Side-chain swaps in a minibinder against a heme iron utilization protein

The target was a heme iron utilization protein from Opitutae.

Target sequence: MSTPESPLSSQDIARIIGHMNEDHADSVLAYAQHFGRLPEASAAQIVKLDADSLTMNAQIGNDSKTIKVPFGHSLESAHDAHMTMVQMSKAAKRALADKA

Starting binder sequence: SEEREREALQEHQEFIGFDLEAIRQKVKGLPDPELAREARRLQREYLAVSSAEAARRLLRRVYRLFRRVRRARRAQAAQ

Predicted complex (target, then binder):
Amino acid sequence: MSTPESPLSSQDIARIIGHMNEDHADSVLAYAQHFGRLPEASAAQIVKLDADSLTMNAQIGNDSKTIKVPFGHSLESAHDAHMTMVQMSKAAKRALADKA
Amino acid sequence: SEEREREALQEHQEFIGFDLEAIRQKVKGLPDPELAREARRLQREYLAVSSAEAARRLLRRVYRLFRRVRRARRAQAAQ
Repeated sequence: MSTPESPLSSQDIARIIGHMNEDHADSVLAYAQHFGRLPEASAAQIVKLDADSLTMNAQIGNDSKTIKVPFGHSLESAHDAHMTMVQMSKAAKRALADKA
Repeated sequence: SEEREREALQEHQEFIGFDLEAIRQKVKGLPDPELAREARRLQREYLAVSSAEAARRLLRRVYRLFRRVRRARRAQAAQ
């Protein structure tokens, strides 16, 4: 039987988290501000990525808050995870721009 | 199949576009013009890419450029 591979590998998860935190920190902040409903957040990092949700730490003043954001679908592959990160970035940035 | 090929191409095009936009913004503050030239070269190749295999190769080159940009930005910040 030929089926899609198992859920995201730990190597894939680490690679995606690293790329988003290092190279797209503005997107991660937008996730926290929009999906996490923390418009005053000044920084955020992804700390966990599983098939169903994204977990972030967000900085608000001198405090830190942990946010869990469900995807609304189960991730089926590293490509699905990466595409979801891209789509969430577009959605969050669009929504934040519209609130101005 | 051609359907899978087209979907893979489209997905990789989204990844490439996302990363090239970030690179373009990050190279503006760097003194080395070769990084900006490479970013423009990859942008032109991105606009012309037409197969999933070529897109995969292009994405790897985009990641290599990101590493160079990260190193350059870190070096500048340490001054």

All structures and outcomes here were computed, with effects on binding predicted from modelled interfaces rather than measured.

Trial 1 was F18W+D19E, both in the binder's first helix. F18 had rested against the target's M20, H24, V86 and S89, and D19 had hydrogen-bonded to its H19 and H24. Against the running best, here the starting design, the pair was predicted to leave binding about unchanged. Both new residues kept those partners, and W18 added a hydrogen bond to S89. The swaps may have been neutral or may have offset each other, and neither was kept.

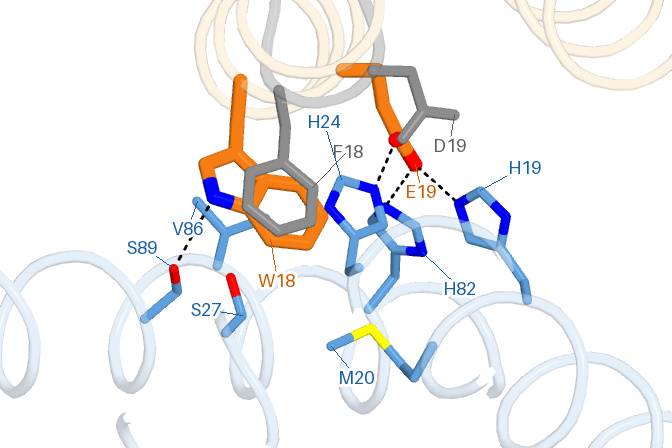
F18W+D19E, with old side chains in gray, new ones in orange and target residues, including H19, H24 and S89, in blue. Here and below, any dashes link polar atoms that lie close in one sampled model; some don't hold up in repeat predictions, and the text doesn't count them.

Trial 2 was Y63L+R70Y, in the third helix. Y63 had lain against the target's H19, and R70 had formed salt bridges with its E22 and D23. By the model's reckoning, the variant was a far weaker binder than the running best. It could not be placed reliably on the target. Losing a positive charge beside two carboxylates was a plausible cause, though Y63L could also have contributed.

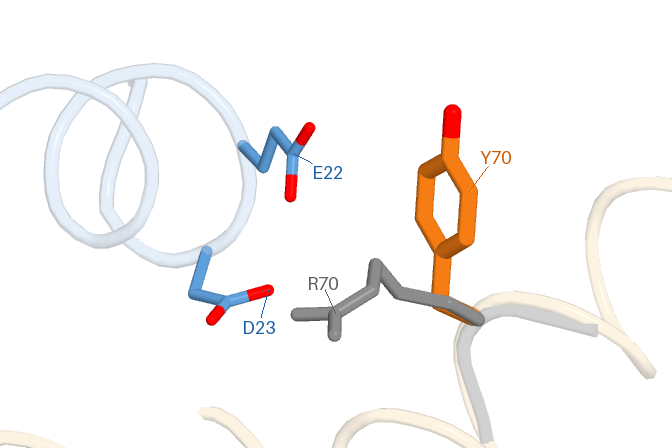
R70Y near the target's E22 and D23, with the variant laid onto the earlier design's pose.

Trial 3 was D19S+R70K, changing the binder's links to the target's H19 and H24 and to its E22 and D23. Predicted affinity fell sharply, and no dependable binding arrangement emerged. Serine may have been too short to reach the histidines, or lysine, although positive, may have bridged two acids less well than arginine's broad guanidinium group.

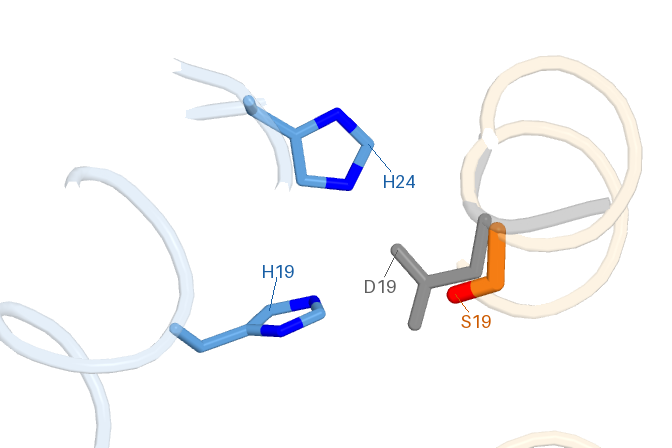
D19S near the target's H19 and H24, with the variant laid onto the earlier design's pose.

Trial 4 was F15W+D19P. F15 had sat against the target's H79, H82 and M83, while D19 bonded to its H19 and H24. These swaps were predicted to make a much poorer binder than the running best. The docking was too uncertain to read contacts from. Proline disrupts helices and has no polar side chain, and tryptophan adds bulk, so either could have been responsible.

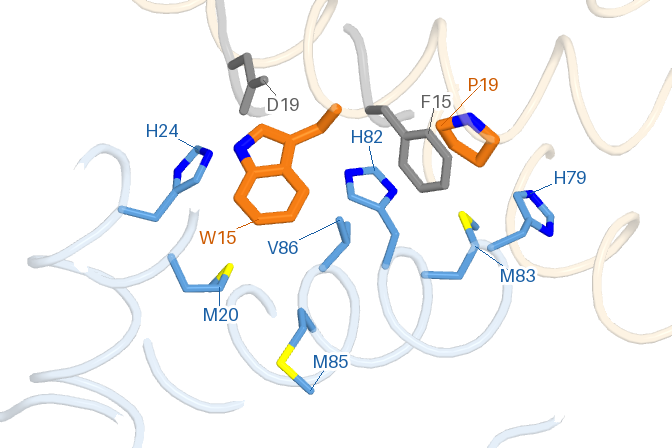
F15W+D19P, with target residues including H24, H79, H82 and M83.

Trial 5 was F66Y, at a third-helix ring that had leaned on the target's H19 and D23. The model rated this variant far weaker than the running best and found no convincing placement for it. Only a hydroxyl had been added, which suggested that the site tolerated extra length or polarity at the ring's tip poorly.

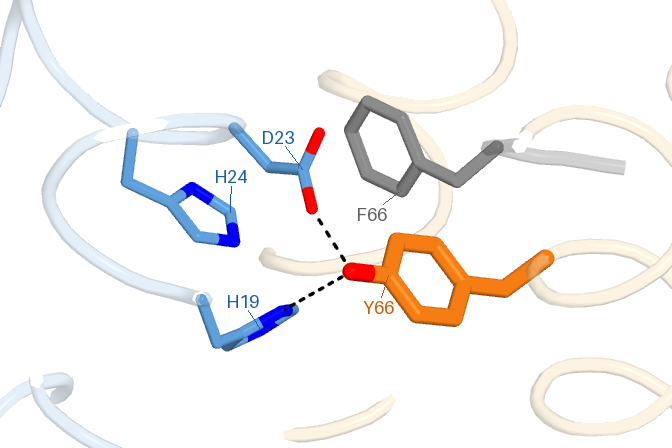
F66Y beside the target's H19, D23 and H24.

Trial 6 was D19E+F66L. D19 had bonded to the target's H19 and H24, and F66 had touched its H19 and D23. Predicted affinity improved, and this became the running best. E19 kept both hydrogen bonds and reached the target's H82 as well, while L66 touched only D23. The binder's K26 gained a salt bridge to D23 and a hydrogen bond to the backbone of the target's E22. A longer acid and a smaller hydrophobic residue may have fitted together better around the histidines, but neither swap could be credited alone.

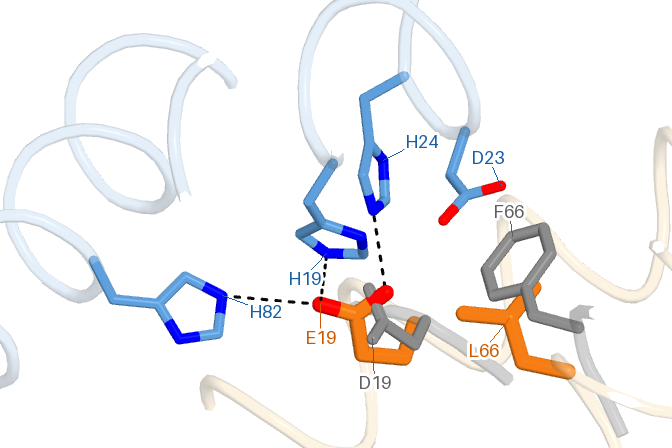
D19E+F66L among the target's H19, D23, H24 and H82.

Trial 7 was H12L, in the first helix. H12 had touched the target's H79 in the starting design but had no lasting contact in the running best. The swap was predicted to leave an essentially unchanged binder and was not carried forward. L12 also stayed clear of the target, which probably explained the indifference.

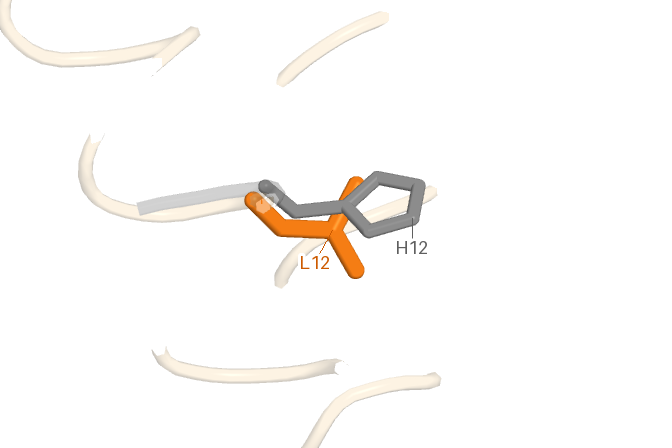
H12L, with no target residue close enough to be drawn.

Trial 8 was E11A, at a first-helix glutamate that had hydrogen-bonded to the target's H79 and lain against its M83. By the model's reckoning, the variant was a stronger binder, and it became the running best, carrying E11A+D19E+F66L. A11 only grazed those residues. The binder's E19 settled against the target's H24, while K26 lost its new bonds. The contacts did not readily explain the gain. Alanine may have steadied the helix or spared the cost of confining a flexible, charged side chain.

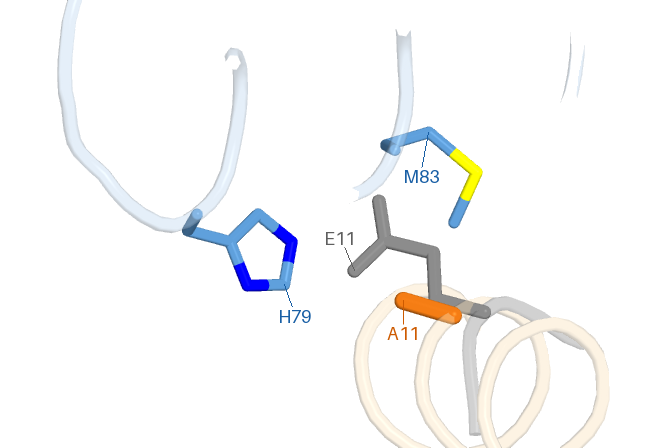
E11A beside the target's H79 and M83.

Trial 9 was Y63M, where the tyrosine only brushed the target's H19 and H82. Predicted affinity dropped steeply. M63 still skimmed H19, and the binder's F15 lost touch with the target's V86. These small changes hardly accounted for the loss, although the rigid ring may have supported its neighbors in a way that flexible methionine could not.

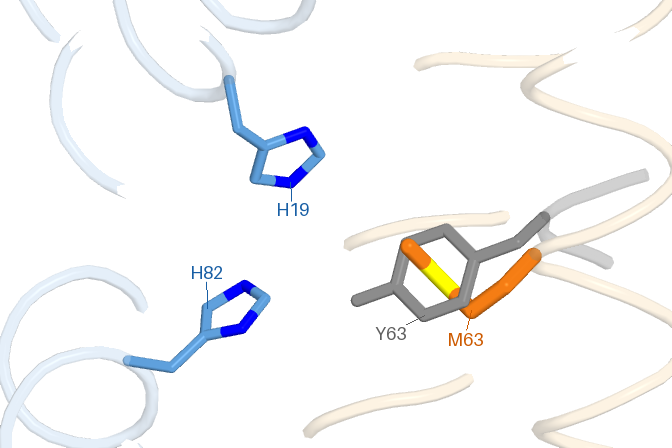
Y63M near the target's H19 and H82.

Trial 10 was F18W alone, at the ring nestled among the target's M20, H24, V86 and S89. Against the running best, it was predicted to leave a much poorer binder. W18 kept those contacts, reached the target's M85 and hydrogen-bonded to S89, but the binder's F15 came away from the target's H79. The larger ring may have nudged the helix out of position. Since F18W had been tolerated in trial 1, its cost apparently depended on the surrounding binder residues.

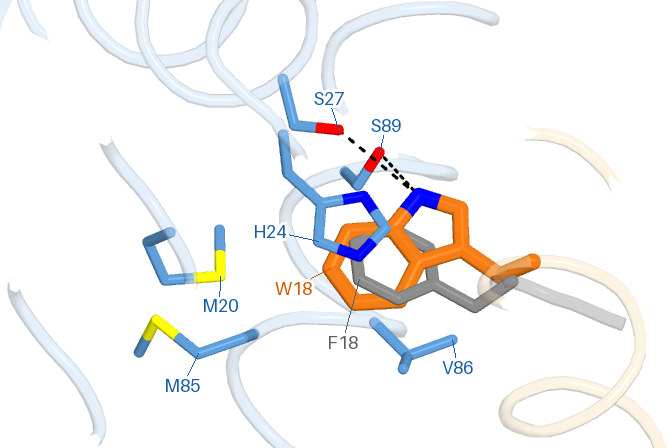
F18W among target residues including M20, H24, M85, V86 and S89.

Trial 11 was F15I, replacing a ring that now spanned the target's H79, H82, M83 and V86. The model judged the variant weaker than the running best. I15 retained only H82 and M83, and a new hydrogen bond from the binder's E14 to the target's Q87 did not compensate. The shorter, branched side chain probably covered too little of this broad patch.

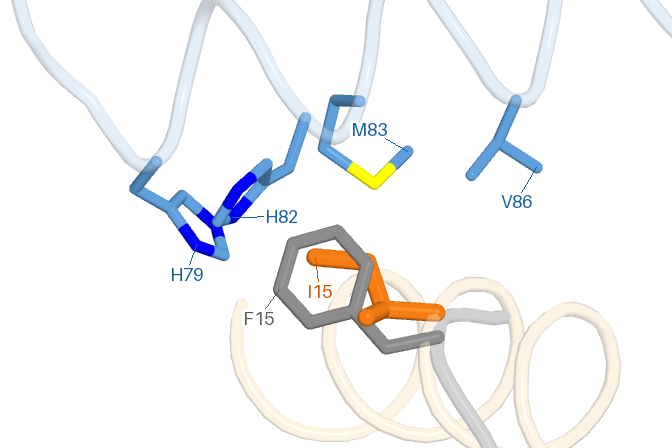
F15I facing the target's H79, H82, M83 and V86.

Trial 12 was E14Q+Y63M. E14, in the first helix, had rested on the target's M83 and formed a salt bridge with its K90, while Y63 lightly touched its H19 and H82. Predicted affinity worsened greatly. Neutral Q14 lost the bridge and made only faint contact with the target's V86, Q87 and K90. M63 just skimmed H19, and the binder's F15 left the target's H79. Y63M had been very costly alone, so the share due to E14Q remained unclear.

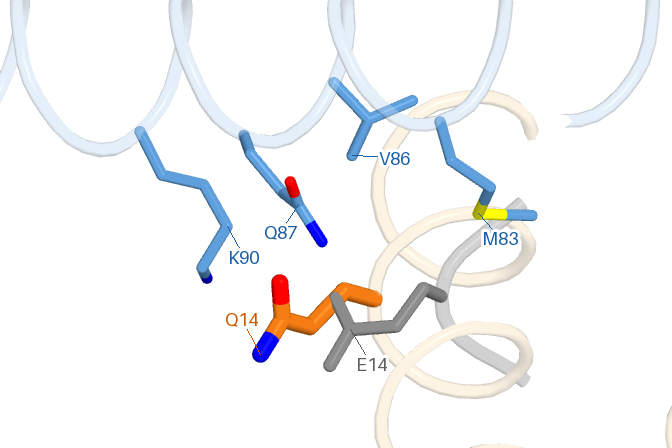
E14Q near the target's M83, V86, Q87 and K90.

Trial 13 was H12L+F18W, changing one residue without a steady target contact and one seated against the target's M20, H24, V86 and S89. The pair was predicted to give a far poorer binder than the running best. L12 remained out of contact, W18 again added the target's M85 and a bond to S89, and the binder's F15 lost both H79 and M83. The single swaps pointed to tryptophan as the likely cause.

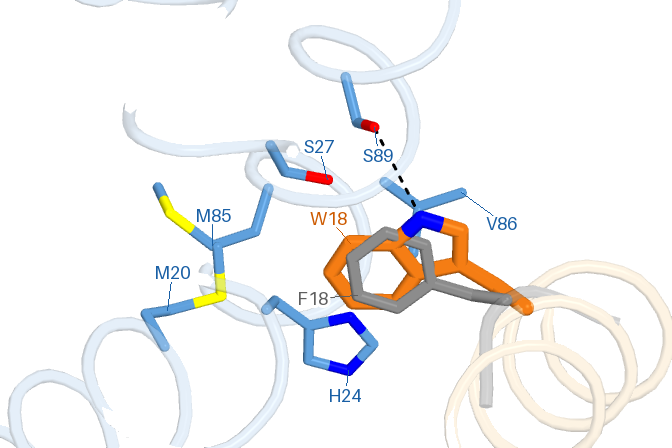
F18W with target residues including H24, M85, V86 and S89.

Trial 14 was F18L, at the same site among the target's M20, H24, V86 and S89. By the model's reckoning, this variant bound far more weakly than the running best, and its position on the target was unresolved. Leucine is hydrophobic but smaller and not flat, so the site seemed to require a particular shape as well as a nonpolar surface.

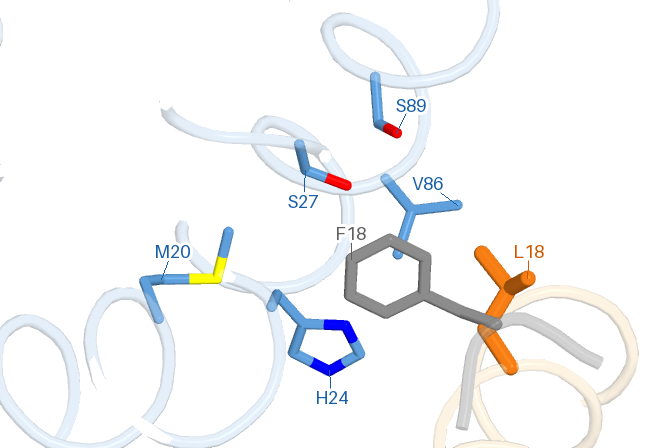
F18L near the target's M20, H24, S27, V86 and S89.

Trial 15 was F18W+R73L. F18 had occupied the target's M20, H24, V86 and S89 site, and R73, in the third helix, had no persistent partner on the target. Predicted affinity was much reduced. L73 found no partner either. W18 once more reached M85 and bonded to S89 while the binder's F15 lost the target's H79, so the result probably reflected F18W again.

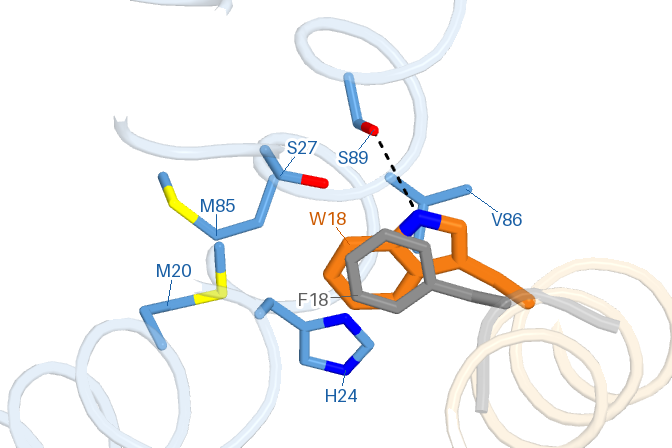
F18W beside target residues including M20, M85, V86 and S89.

Trial 16 was E14D, shortening the acid that touched the target's M83 and paired with its K90. Against the running best, it was predicted to leave a poorer binder. D14 preserved the salt bridge but lost M83. The binder's E19 no longer pressed against the target's H24, though K26 regained its bonds to E22 and D23. Charge alone seemed insufficient, and glutamate's extra methylene probably supplied useful contact with the methionine.

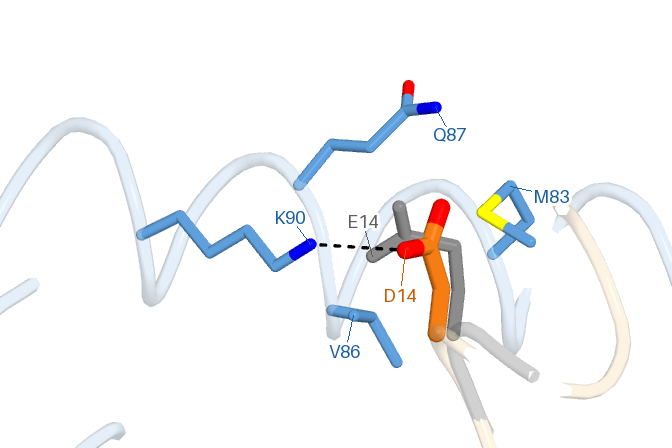
E14D near the target's M83, V86, Q87 and K90.

Trial 17 was F15I+Q25K, both in the first helix. F15 had covered the target's H79, H82, M83 and V86, whereas Q25 had no regular contact. The model put the variant below the running best in binding strength. I15 again held only H82 and M83. K25 formed a salt bridge with the target's D26 but also approached its like-charged K93, and the binder's Y63 gained a hydrogen bond to H82. These additions apparently did not make up for the missing ring.

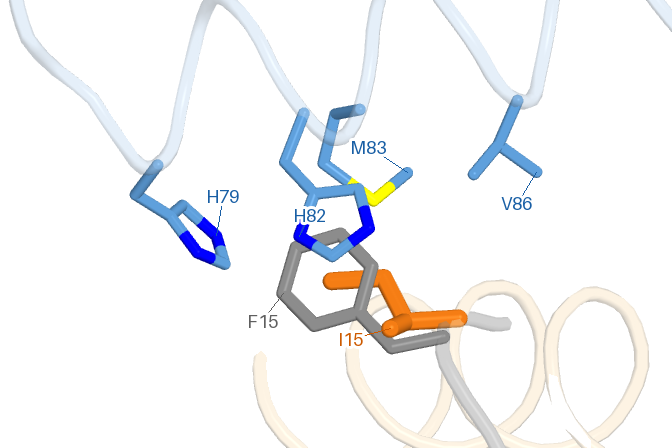
F15I with the target's H79, H82, M83 and V86.

Trial 18 was E14Q+F18W. E14 had engaged the target's M83 and K90, and F18 its M20, H24, V86 and S89. Predicted affinity declined severely, and the model offered no trustworthy arrangement of the complex. F18W alone had already been very costly in this background, and removing the charge opposite K90 may have loosened the helix further.

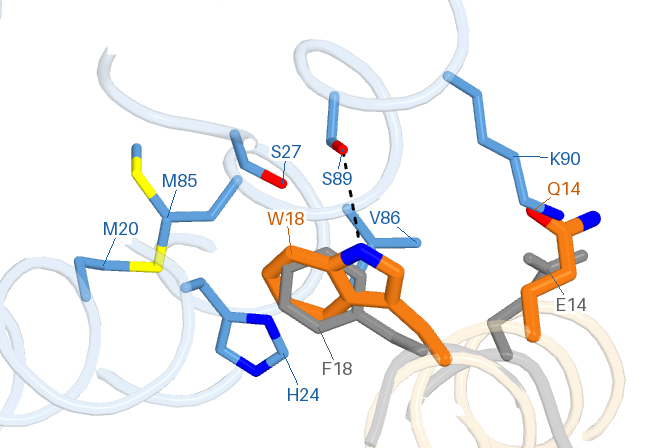
E14Q+F18W with target residues including H24, V86, S89 and K90.

Trial 19 was L66Y, where leucine had rested against the target's D23. The swap was predicted to leave a far poorer binder than the running best. Y66 touched and hydrogen-bonded to both H19 and D23 on the target, but the binder's E19 no longer lay against H24, nor its R70 against E22. As trial 5 had suggested, tyrosine may have been too long here, making its own bonds at the expense of its neighbors' fit.

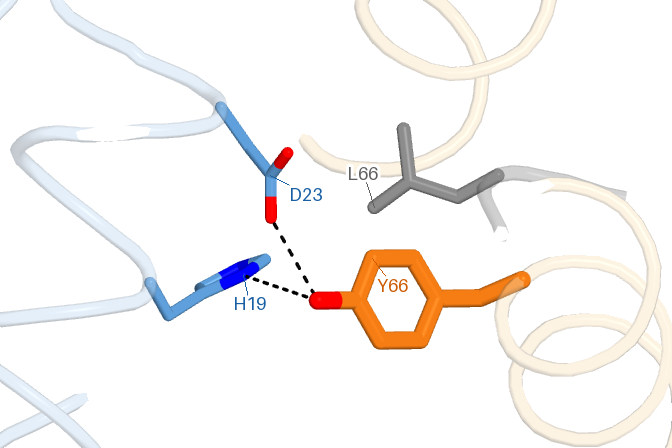
L66Y beside the target's H19 and D23.

The overall best design came from trial 8 and carried E11A+D19E+F66L. It was predicted to bind far better than the starting design, with a confidently modelled interface.

Final binder sequence: SEEREREALQAHQEFIGFELEAIRQKVKGLPDPELAREARRLQREYLAVSSAEAARRLLRRVYRLLRRVRRARRAQAAQ

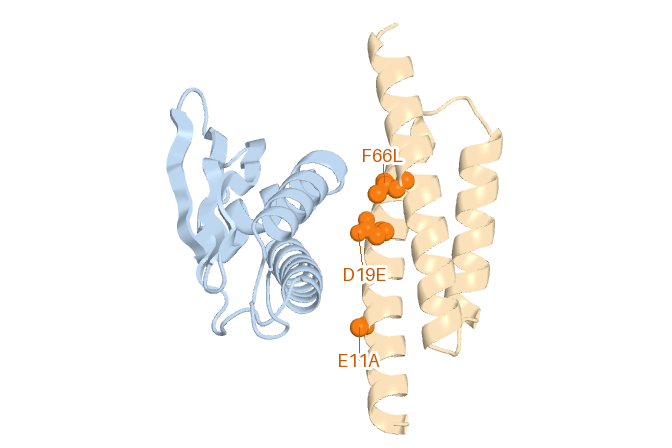
The whole final complex, with the target in pale blue, the binder in pale orange and the side chains that differ from the start as orange spheres.

For this target, the predictions favored two phenylalanines on the binder's first helix, F15 across the target's H79, H82, M83 and V86, and F18 among its M20, H24, V86 and S89. Glutamates flanked them, with E14 reaching the target's M83 and K90 and E19 bonding to its H19 and H24. Alanine was preferred to glutamate at binder position 11. On the third helix, the favored design kept Y63 despite its light contact and had leucine at 66, a gain seen only together with E19. The binder's R70 paired with the target's acidic E22 and D23, supported by R74 at E22 and K26 against D23, although none of these basic residues was swapped alone.

The predictions argued against isoleucine at binder position 15, leucine at 18, aspartate at 14, methionine at 63 and tyrosine at 66, and against tryptophan at 18 in the improved design. Variants that removed the acid at 14 or 19, or replaced R70, also fared badly, though always alongside another swap. Overall, the modelled interface favored side chains of well-matched size and shape, and an added hydrogen bond was no assurance of better predicted binding.